Side-chain changes in a minibinder against rubrerythrin

The target is rubrerythrin from Bacillota: MFPYHYPTDHRSLFDNFGKFLRDVEKAANDEAQAALFYTQLMDMAEKEFDKEQIKHARDDERKHLCQLRRLYYSLTGRYPAVEEPVPTETTYKAGLRKAFQDELEAAEFYRAMLLATRDMHIRDLLFEIMIDEMEHADRFSFIYPK

The starting binder is: MISIKELIKRIQQFIEQGPNDESFLELLELLSKVDLKNMSKEEWKELMRLLREFYNEYRRRKR

In silico complex, binder last:
């Protein structure tokens, strides 16, 4: 569990603290957007099994958003700026392909973030999130229509 | 640079030996040396499964 207040003298644990903060903020925005996007895909899904796979990913994205907001607060004493998510215009099949691609990119993004810090609590958090994103990509690949 | 097959093999060894802080740091170093973009679907699934298994055991052993 992250402390609510992160001592500023721990900045030496980061390759580039400013960049890390910007990356956490970007990740928080991406998580918020993904949660809305996956809600849209759930509404399009005809099969209950498919809907449940998408719901799992959406619920994780909401959890990740909370975790990233808490992390950012612990590092700065402020919450990140998270913009209101915007609906994505798509068909179901195209939306699933985009979700799959987005999750692959997210996993790579979280890998880069966790490698940019030596703080083991932050590494622990980002490692778990990275694995979650890899799992989501697998779920979307599984339900993708032929 | 290491292959996905070598990473998978090493993760399996870490799991067998019992994950701890030392093996976690070693895993992160190996992870920095792998190319994730050219992985097959099967390799991706296996890597994801092994990373989850490692992490679950690592966390269990920590507390």
């Amino acid at each position: 569990m992250f402390p609510y207040h992160y001592p500023t003298d721990h900045r030496s644990l980061f390759d580039n603290f400013g960049k890390f903060l910007r990356d956490v903020e970007k990740a928080a925005n991406d998580e918020a957007q993904a949660a809305l996007f996956y809600t849209q895909l759930m509404d399009m899904a005809e099969k209950e099994f498919d809907k449940e796979q998408i719901k799992h990913a959406r619920d994780d994205e909401r959890k990740h958003l909370c975790q990233l907001r808490r992390l950012y607060y612990s590092l700065t004493g402020r919450y990140p700026a998270v913009e209101e998510p915007v609906p994505t215009e798509t068909t179901y099949k195209a939306g699933l392909r985009k979700a799959f691609q987005d999750e692959l990119e997210a996993a790579e993004f979280y890998r880069a973030m966790l490698l940019a810090t030596r703080d083991m609590h932050i590494r622990d958090l980002l490692f778990e999130i990275m694995i979650d994103e890899m799992e989501h990509a697998d779920r979307f690949s599984f339900i993708y229509p032929k | 640079m290491i292959s996905i097959k070598e990473l998978i093999k090493r993760i399996q060894q870490f799991i067998e030996q019992g994950p701890n802080d030392e093996s976690f740091l070693e895993l992160l170093e190996l992870l920095s040396k792998v190319d994730l973009k050219n992985m097959s679907k099967e390799e991706w699934k296996e890597l994801m499964r092994l990373l989850r298994e490692f992490y679950n055991e690592y966390r269990r052993r920590k507390r």

All structures and binding outcomes here are computational estimates, and none has been measured.

Trial 1. Introducing V34E into the starting binder, our first parent, greatly decreases its predicted affinity. This loop position hydrogen bonds to target R111 through its backbone, and glutamate keeps that bond. Nearby, binder K37 loses contact with target E108. The new carboxylate may be unwelcome near that acidic residue, though the contacts hardly explain so large a drop.

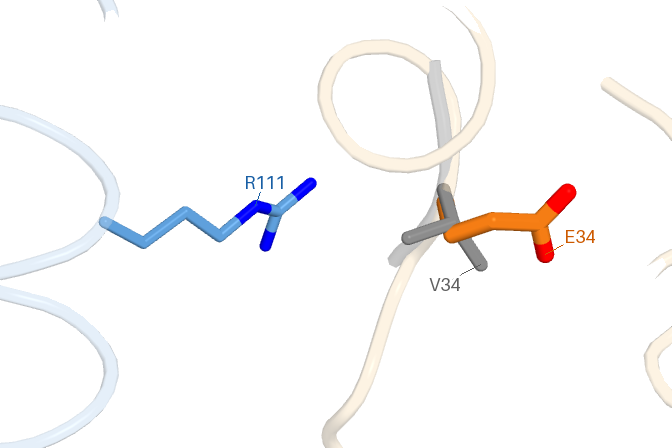
V34E beside target R111, with the old side chain in gray, the new one in orange and the target in blue. Here and below, any dashes link polar atoms that lie close in one sampled model; the text goes by what most predictions agree on, which may be fewer bonds.

Trial 2. Owing to F24H, the modelled complex weakens sharply. In the parent, F24 on helix 2 rests against target M120 and F127, whereas the variant cannot be placed reliably on the target. Histidine keeps a ring but is smaller and more polar, which probably suits this hydrophobic patch poorly.

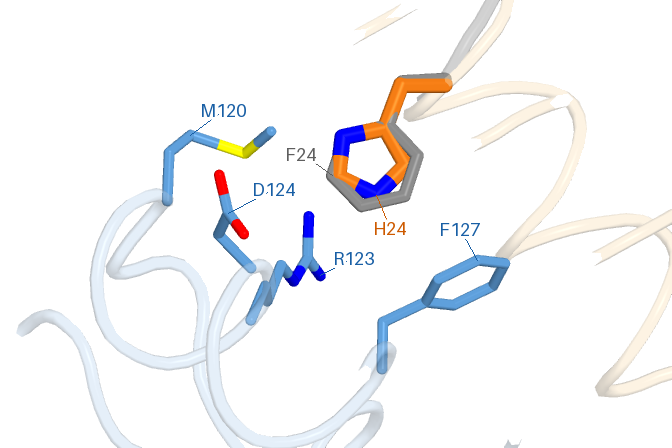
F24H laid onto the parent's pose, with target M120, R123, D124 and F127.

Trial 3. Predicted binding with R59M worsens. R59, on binder helix 3, forms a salt bridge with target E128, while methionine lies against target D124 instead. Binder K62 gains a salt bridge to D124, but binder Y55 loses its hydrogen bond there, and helix 2 loses contacts too. The new interactions apparently do not repay these losses.

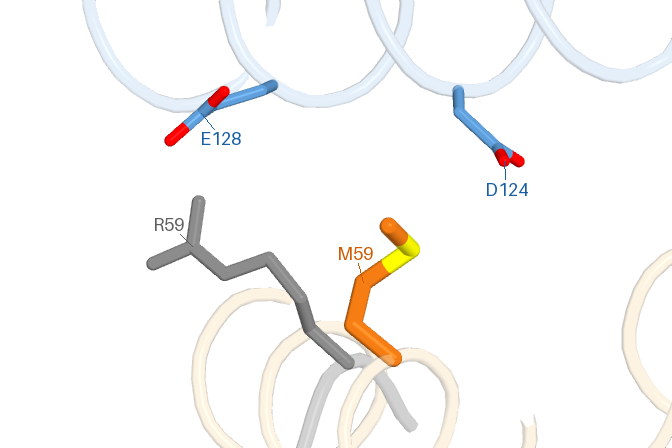
R59M with target D124 and E128.

Trial 4. F24Q is expected to weaken binding greatly. The parent's contacts with target M120 and F127 again give way to an uncertain arrangement. A flexible amide does not stand in for phenylalanine either, suggesting that this site needs nonpolar surface.

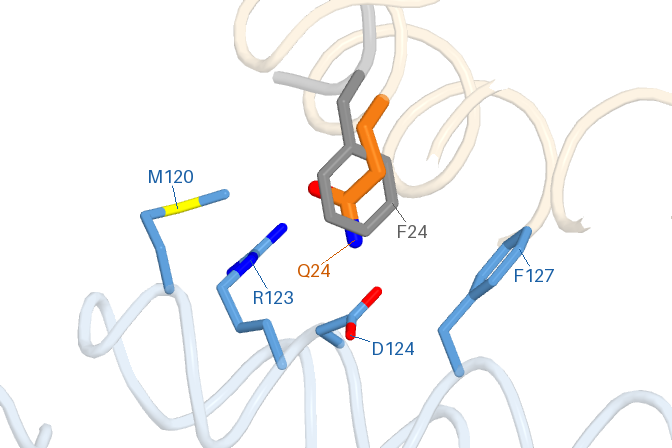
F24Q with target M120, R123, D124 and F127.

Trial 5. In the S32Y mutant, predicted binding is much diminished. Serine, on helix 2, touches target L115, whereas tyrosine leans on target R111. Binder V34 loses its backbone hydrogen bond to that arginine, and the contacts of binder L25 and L28 shift. The bulky ring may disturb how the helix and following loop sit.

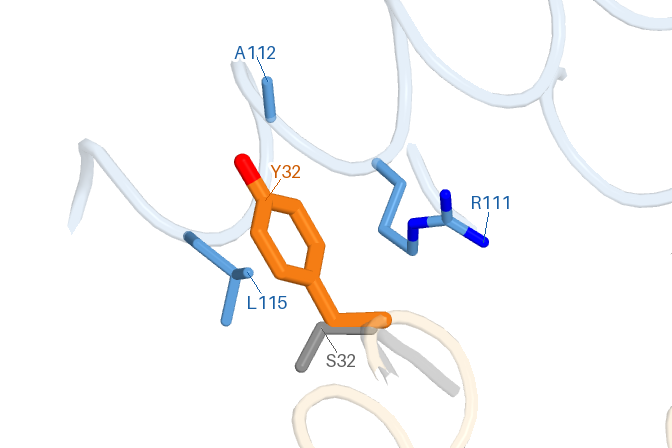
S32Y with target R111, A112 and L115, the parent laid onto the new pose.

Trial 6. The L36F variant should, by prediction, bind more tightly than the parent. Leucine in this loop contacts target E108 and R111. Phenylalanine keeps both and also reaches target A107 and M130, so its larger ring plausibly covers nonpolar surface that leucine leaves open. This variant becomes the parent.

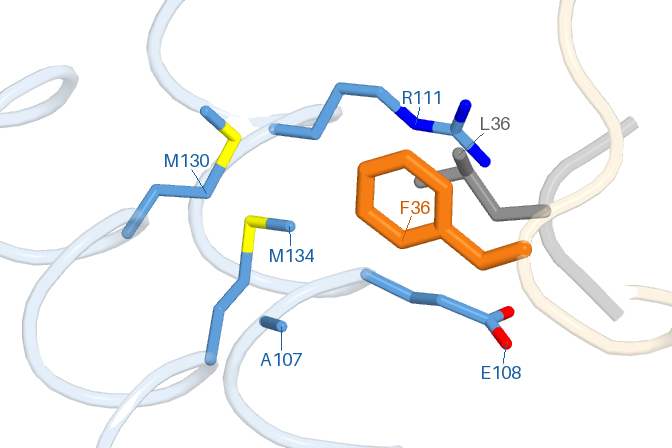
L36F with target A107, E108, R111, M130 and M134.

Trial 7. Introducing L25E greatly decreases predicted affinity. Leucine, on helix 2, only grazes target M120 and R123. Glutamate forms a salt bridge with R123, while binder K37 loses contact with target E108. An exposed ion pair competes with water and often gains little, but the size of the loss remains unexplained.

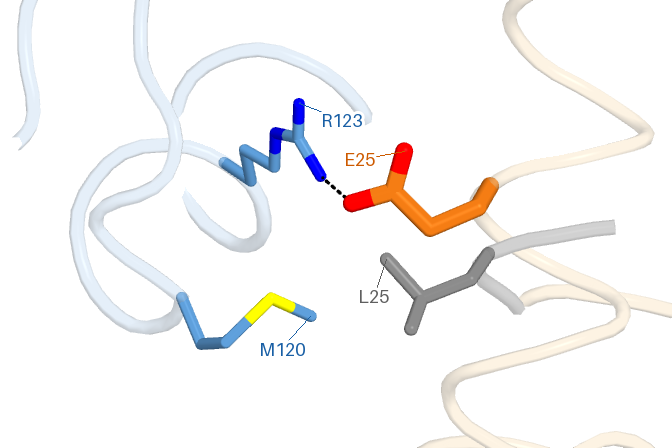
L25E with target M120 and R123.

Trial 8. Owing to L27Q+K41M, the modelled complex weakens greatly. On helix 2, glutamine presses against target F127, which leucine only brushes. On helix 3, methionine gives up lysine's hydrogen bond to target S141, stays beside it and reaches target F100. An amide against a hydrophobic ring could be costly, as could the lost bond, and this trial cannot separate them.

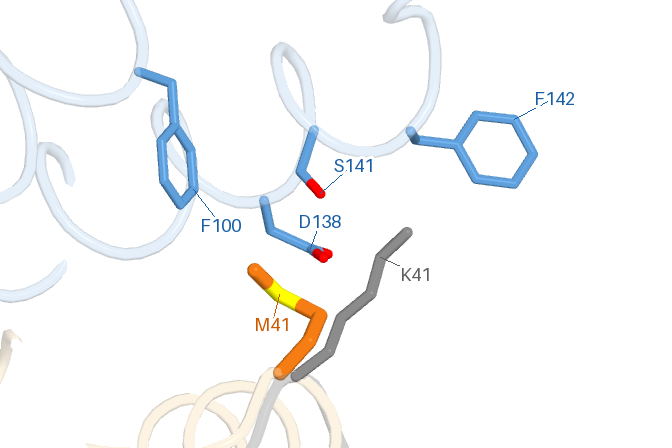
K41M with target F100, D138, S141 and F142.

Trial 9. Predicted binding with F24V+L25F worsens severely. The parent's F24 sits against target M120 and F127, with L25 at the margin, but the variant has no dependable placement. Valine may be too short to replace the ring, although the change at 25 could also be responsible.

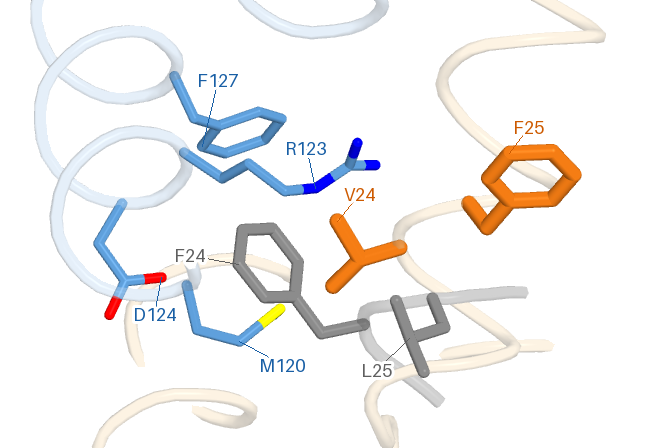
F24V+L25F with target M120, R123, D124 and F127.

Trial 10. L28Y is expected to weaken binding greatly. L28, on helix 2, nestles among target L114, R123 and F127, and with tyrosine the binder's position becomes uncertain. The site probably fits leucine too closely to accept a longer, rigid side chain with a polar tip.

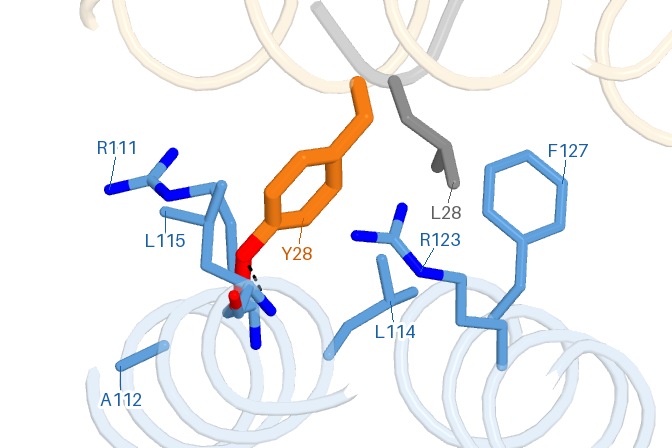
L28Y with target residues including L114, L115, R123 and F127.

Trial 11. In the S32I+R52V mutant, predicted binding is much diminished, and no trustworthy arrangement emerges. The parent's S32 only skims target L115, but its R52, on helix 3, lies along target I131 and forms salt bridges with D132 and E135. Valine cannot make those bridges, a likely cost. Added bulk at 32 may also contribute, as in trial 5.

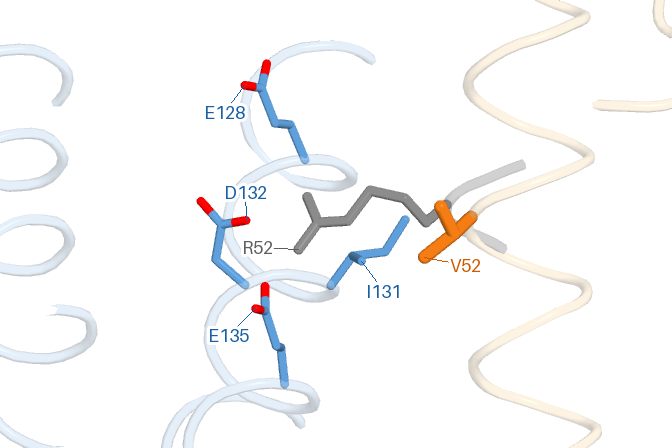
R52V with target E128, I131, D132 and E135.

Trial 12. The L28E+R52K variant is predicted to bind less tightly than the parent. Binder E28 pairs with target R123 but puts a charge against hydrophobic L114 and F127. Binder K52 keeps the bridge to target E135 while losing D132 and I131, and binder D35 comes near the like charge of target E108. Either a partly buried carboxylate or the loss of arginine's broad charged group could account for the decline.

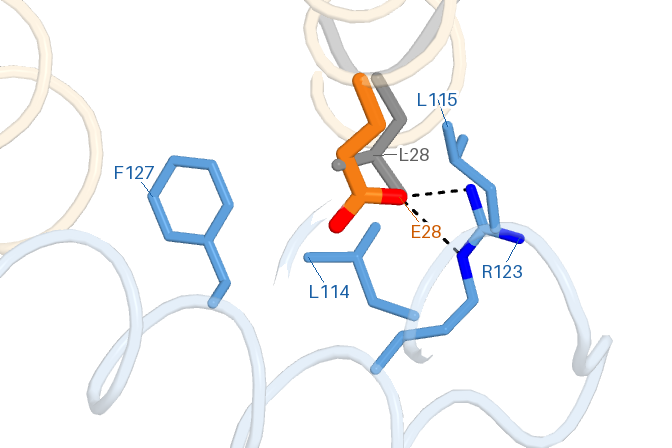
L28E with target L114, L115, R123 and F127.

Trial 13. Introducing F24N+L25I greatly decreases predicted affinity. Asparagine removes the ring that meets target M120 and F127, and the binding geometry is again unresolved. The effect of L25I is not isolated, but the result matches the other replacements of F24.

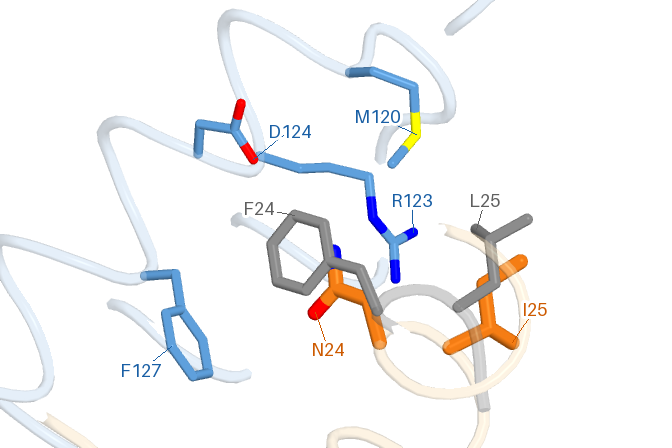
F24N+L25I with target M120, R123, D124 and F127.

Trial 14. Owing to K45H, the modelled complex strengthens. Lysine, on helix 3, forms a salt bridge with target D138. Histidine instead hydrogen bonds to D138 and rests against it, and binder M48 now reaches it too, although binder Y55 loses a hydrogen bond to the backbone of target D124. A compact hydrogen-bonding ring may fit here better than a flexible charged chain. K45H joins L36F in the parent.

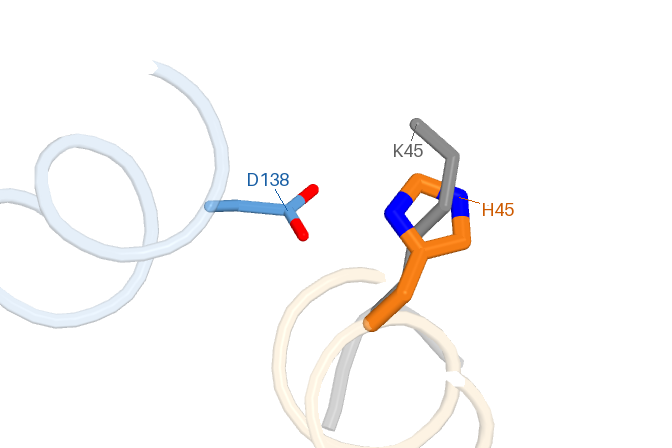
K45H with target D138.

Trial 15. Predicted binding with L31E+Y55E worsens sharply, leaving no reliable model of the complex. In the parent, L31 on helix 2 touches target M130 and bonds through its backbone to target R111. Y55, on helix 3, spans target D124, F127, E128 and I131. Both changes put charge on nonpolar surface, and E55 would also face acidic neighbours, so either could be damaging.

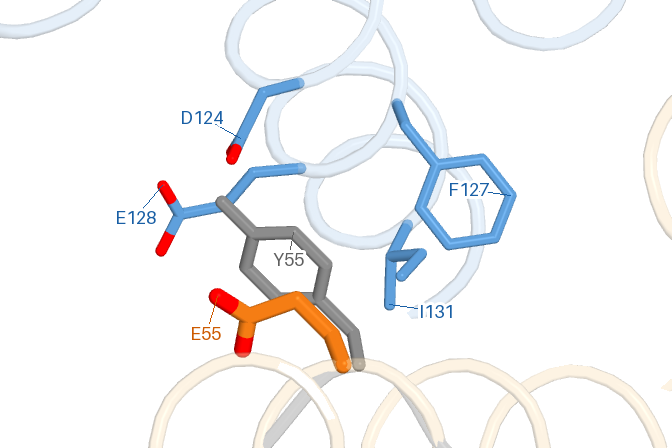
Y55E laid onto the parent's pose, with target D124, F127, E128 and I131.

Trial 16. K41H+H45D is expected to weaken binding greatly. Binder H41 gains a hydrogen bond to target S141, which the parent's lysine scarcely reaches. Binder D45, however, replaces the hydrogen bond to target D138 with a close approach of negative charges, and binder L31 and K37 lose contacts. Repulsion is the likeliest cause, though neither change is tested alone.

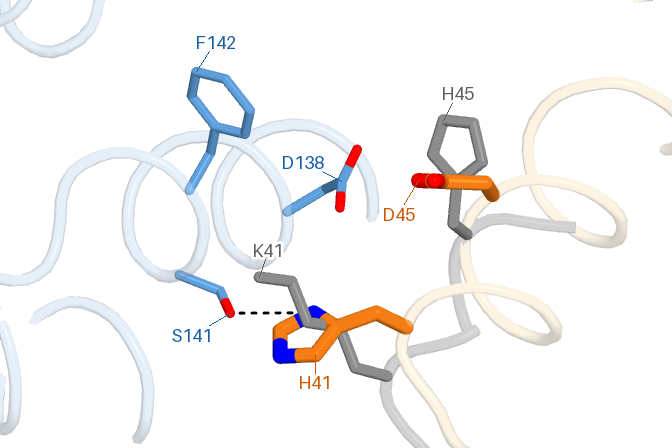
K41H+H45D with target D138, S141 and F142.

Trial 17. In the L25F mutant, predicted binding is much diminished. Leucine contacts target M120 in this parent, whereas phenylalanine merely brushes target R123. Binder Y55 also shifts its hydrogen bond to the backbone of target D124. These small differences explain little, but the result warns against blaming trial 9 on F24V alone.

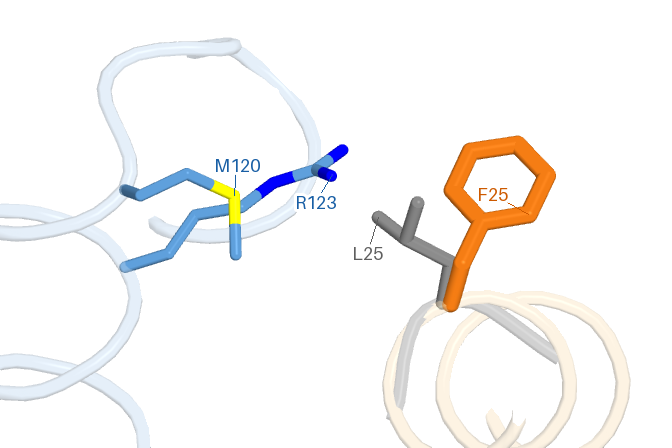
L25F with target M120 and R123.

Trial 18. The M48V+Y55F variant is predicted to bind more tightly than the parent. On helix 3, valine keeps methionine's contacts with target M134 and E135 but not D138. Phenylalanine covers the same target residues as tyrosine, without the hydrogen bond to D124. In the binder's loop, F36 reaches target M134 and K37 gains a salt bridge to target E105, while binder F24, L25 and L51 lose some packing. The binder may settle more favorably overall, but neither change can take the credit alone. Both are kept.

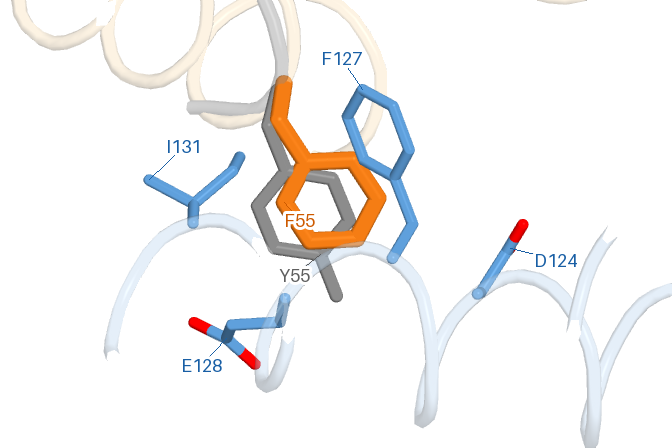
Y55F with target D124, F127, E128 and I131.

The best design is L36F+K45H+M48V+Y55F, which has a confidently modelled interface and is predicted to bind far better than the start. Its sequence is: MISIKELIKRIQQFIEQGPNDESFLELLELLSKVDFKNMSKEEWHELVRLLREFFNEYRRRKR

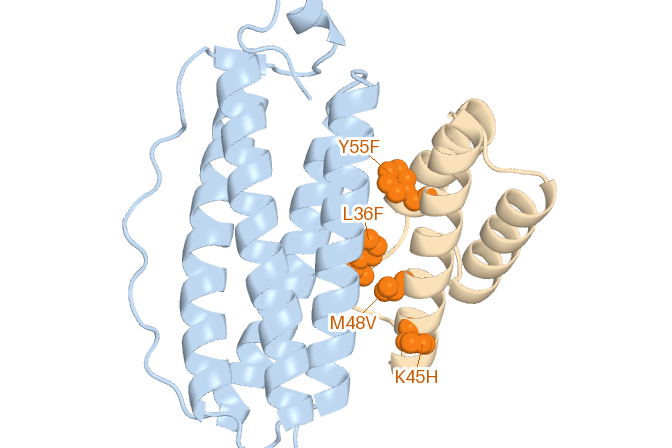
The final complex, with the target in pale blue, the binder in pale orange and the side chains of L36F+K45H+M48V+Y55F as orange spheres.

The predictions favor a binder that covers the target's hydrophobic helical surface, around L114, F127, M130, I131 and M134, with closely fitted nonpolar side chains. On the binder, that means phenylalanine at 24, leucine at 28 and a large ring at 36, with valine at 48 and phenylalanine at 55 favored as a pair. Binder L31, W44, L47 and L51 complete this surface in the model, although the last three are never varied.

Around this core, the predictions favor polar partners for the target's charges. Binder R52 pairs with target D132 and E135, binder R59 with target E128, binder K37 with target E105 and E108, and binder H45 with target D138. The binder's backbone at 31 and 34 holds target R111.

The predictions disfavor replacing binder F24, placing aromatic bulk at 25, 28 or 32, and introducing glutamate at 25 or 34. Acidic residues at 28, 31, 45 and 55 and replacements of R52 also fare poorly, though only combined changes test them. A new salt bridge is no guarantee of better predicted binding, especially when it comes at the expense of a well-fitted side chain.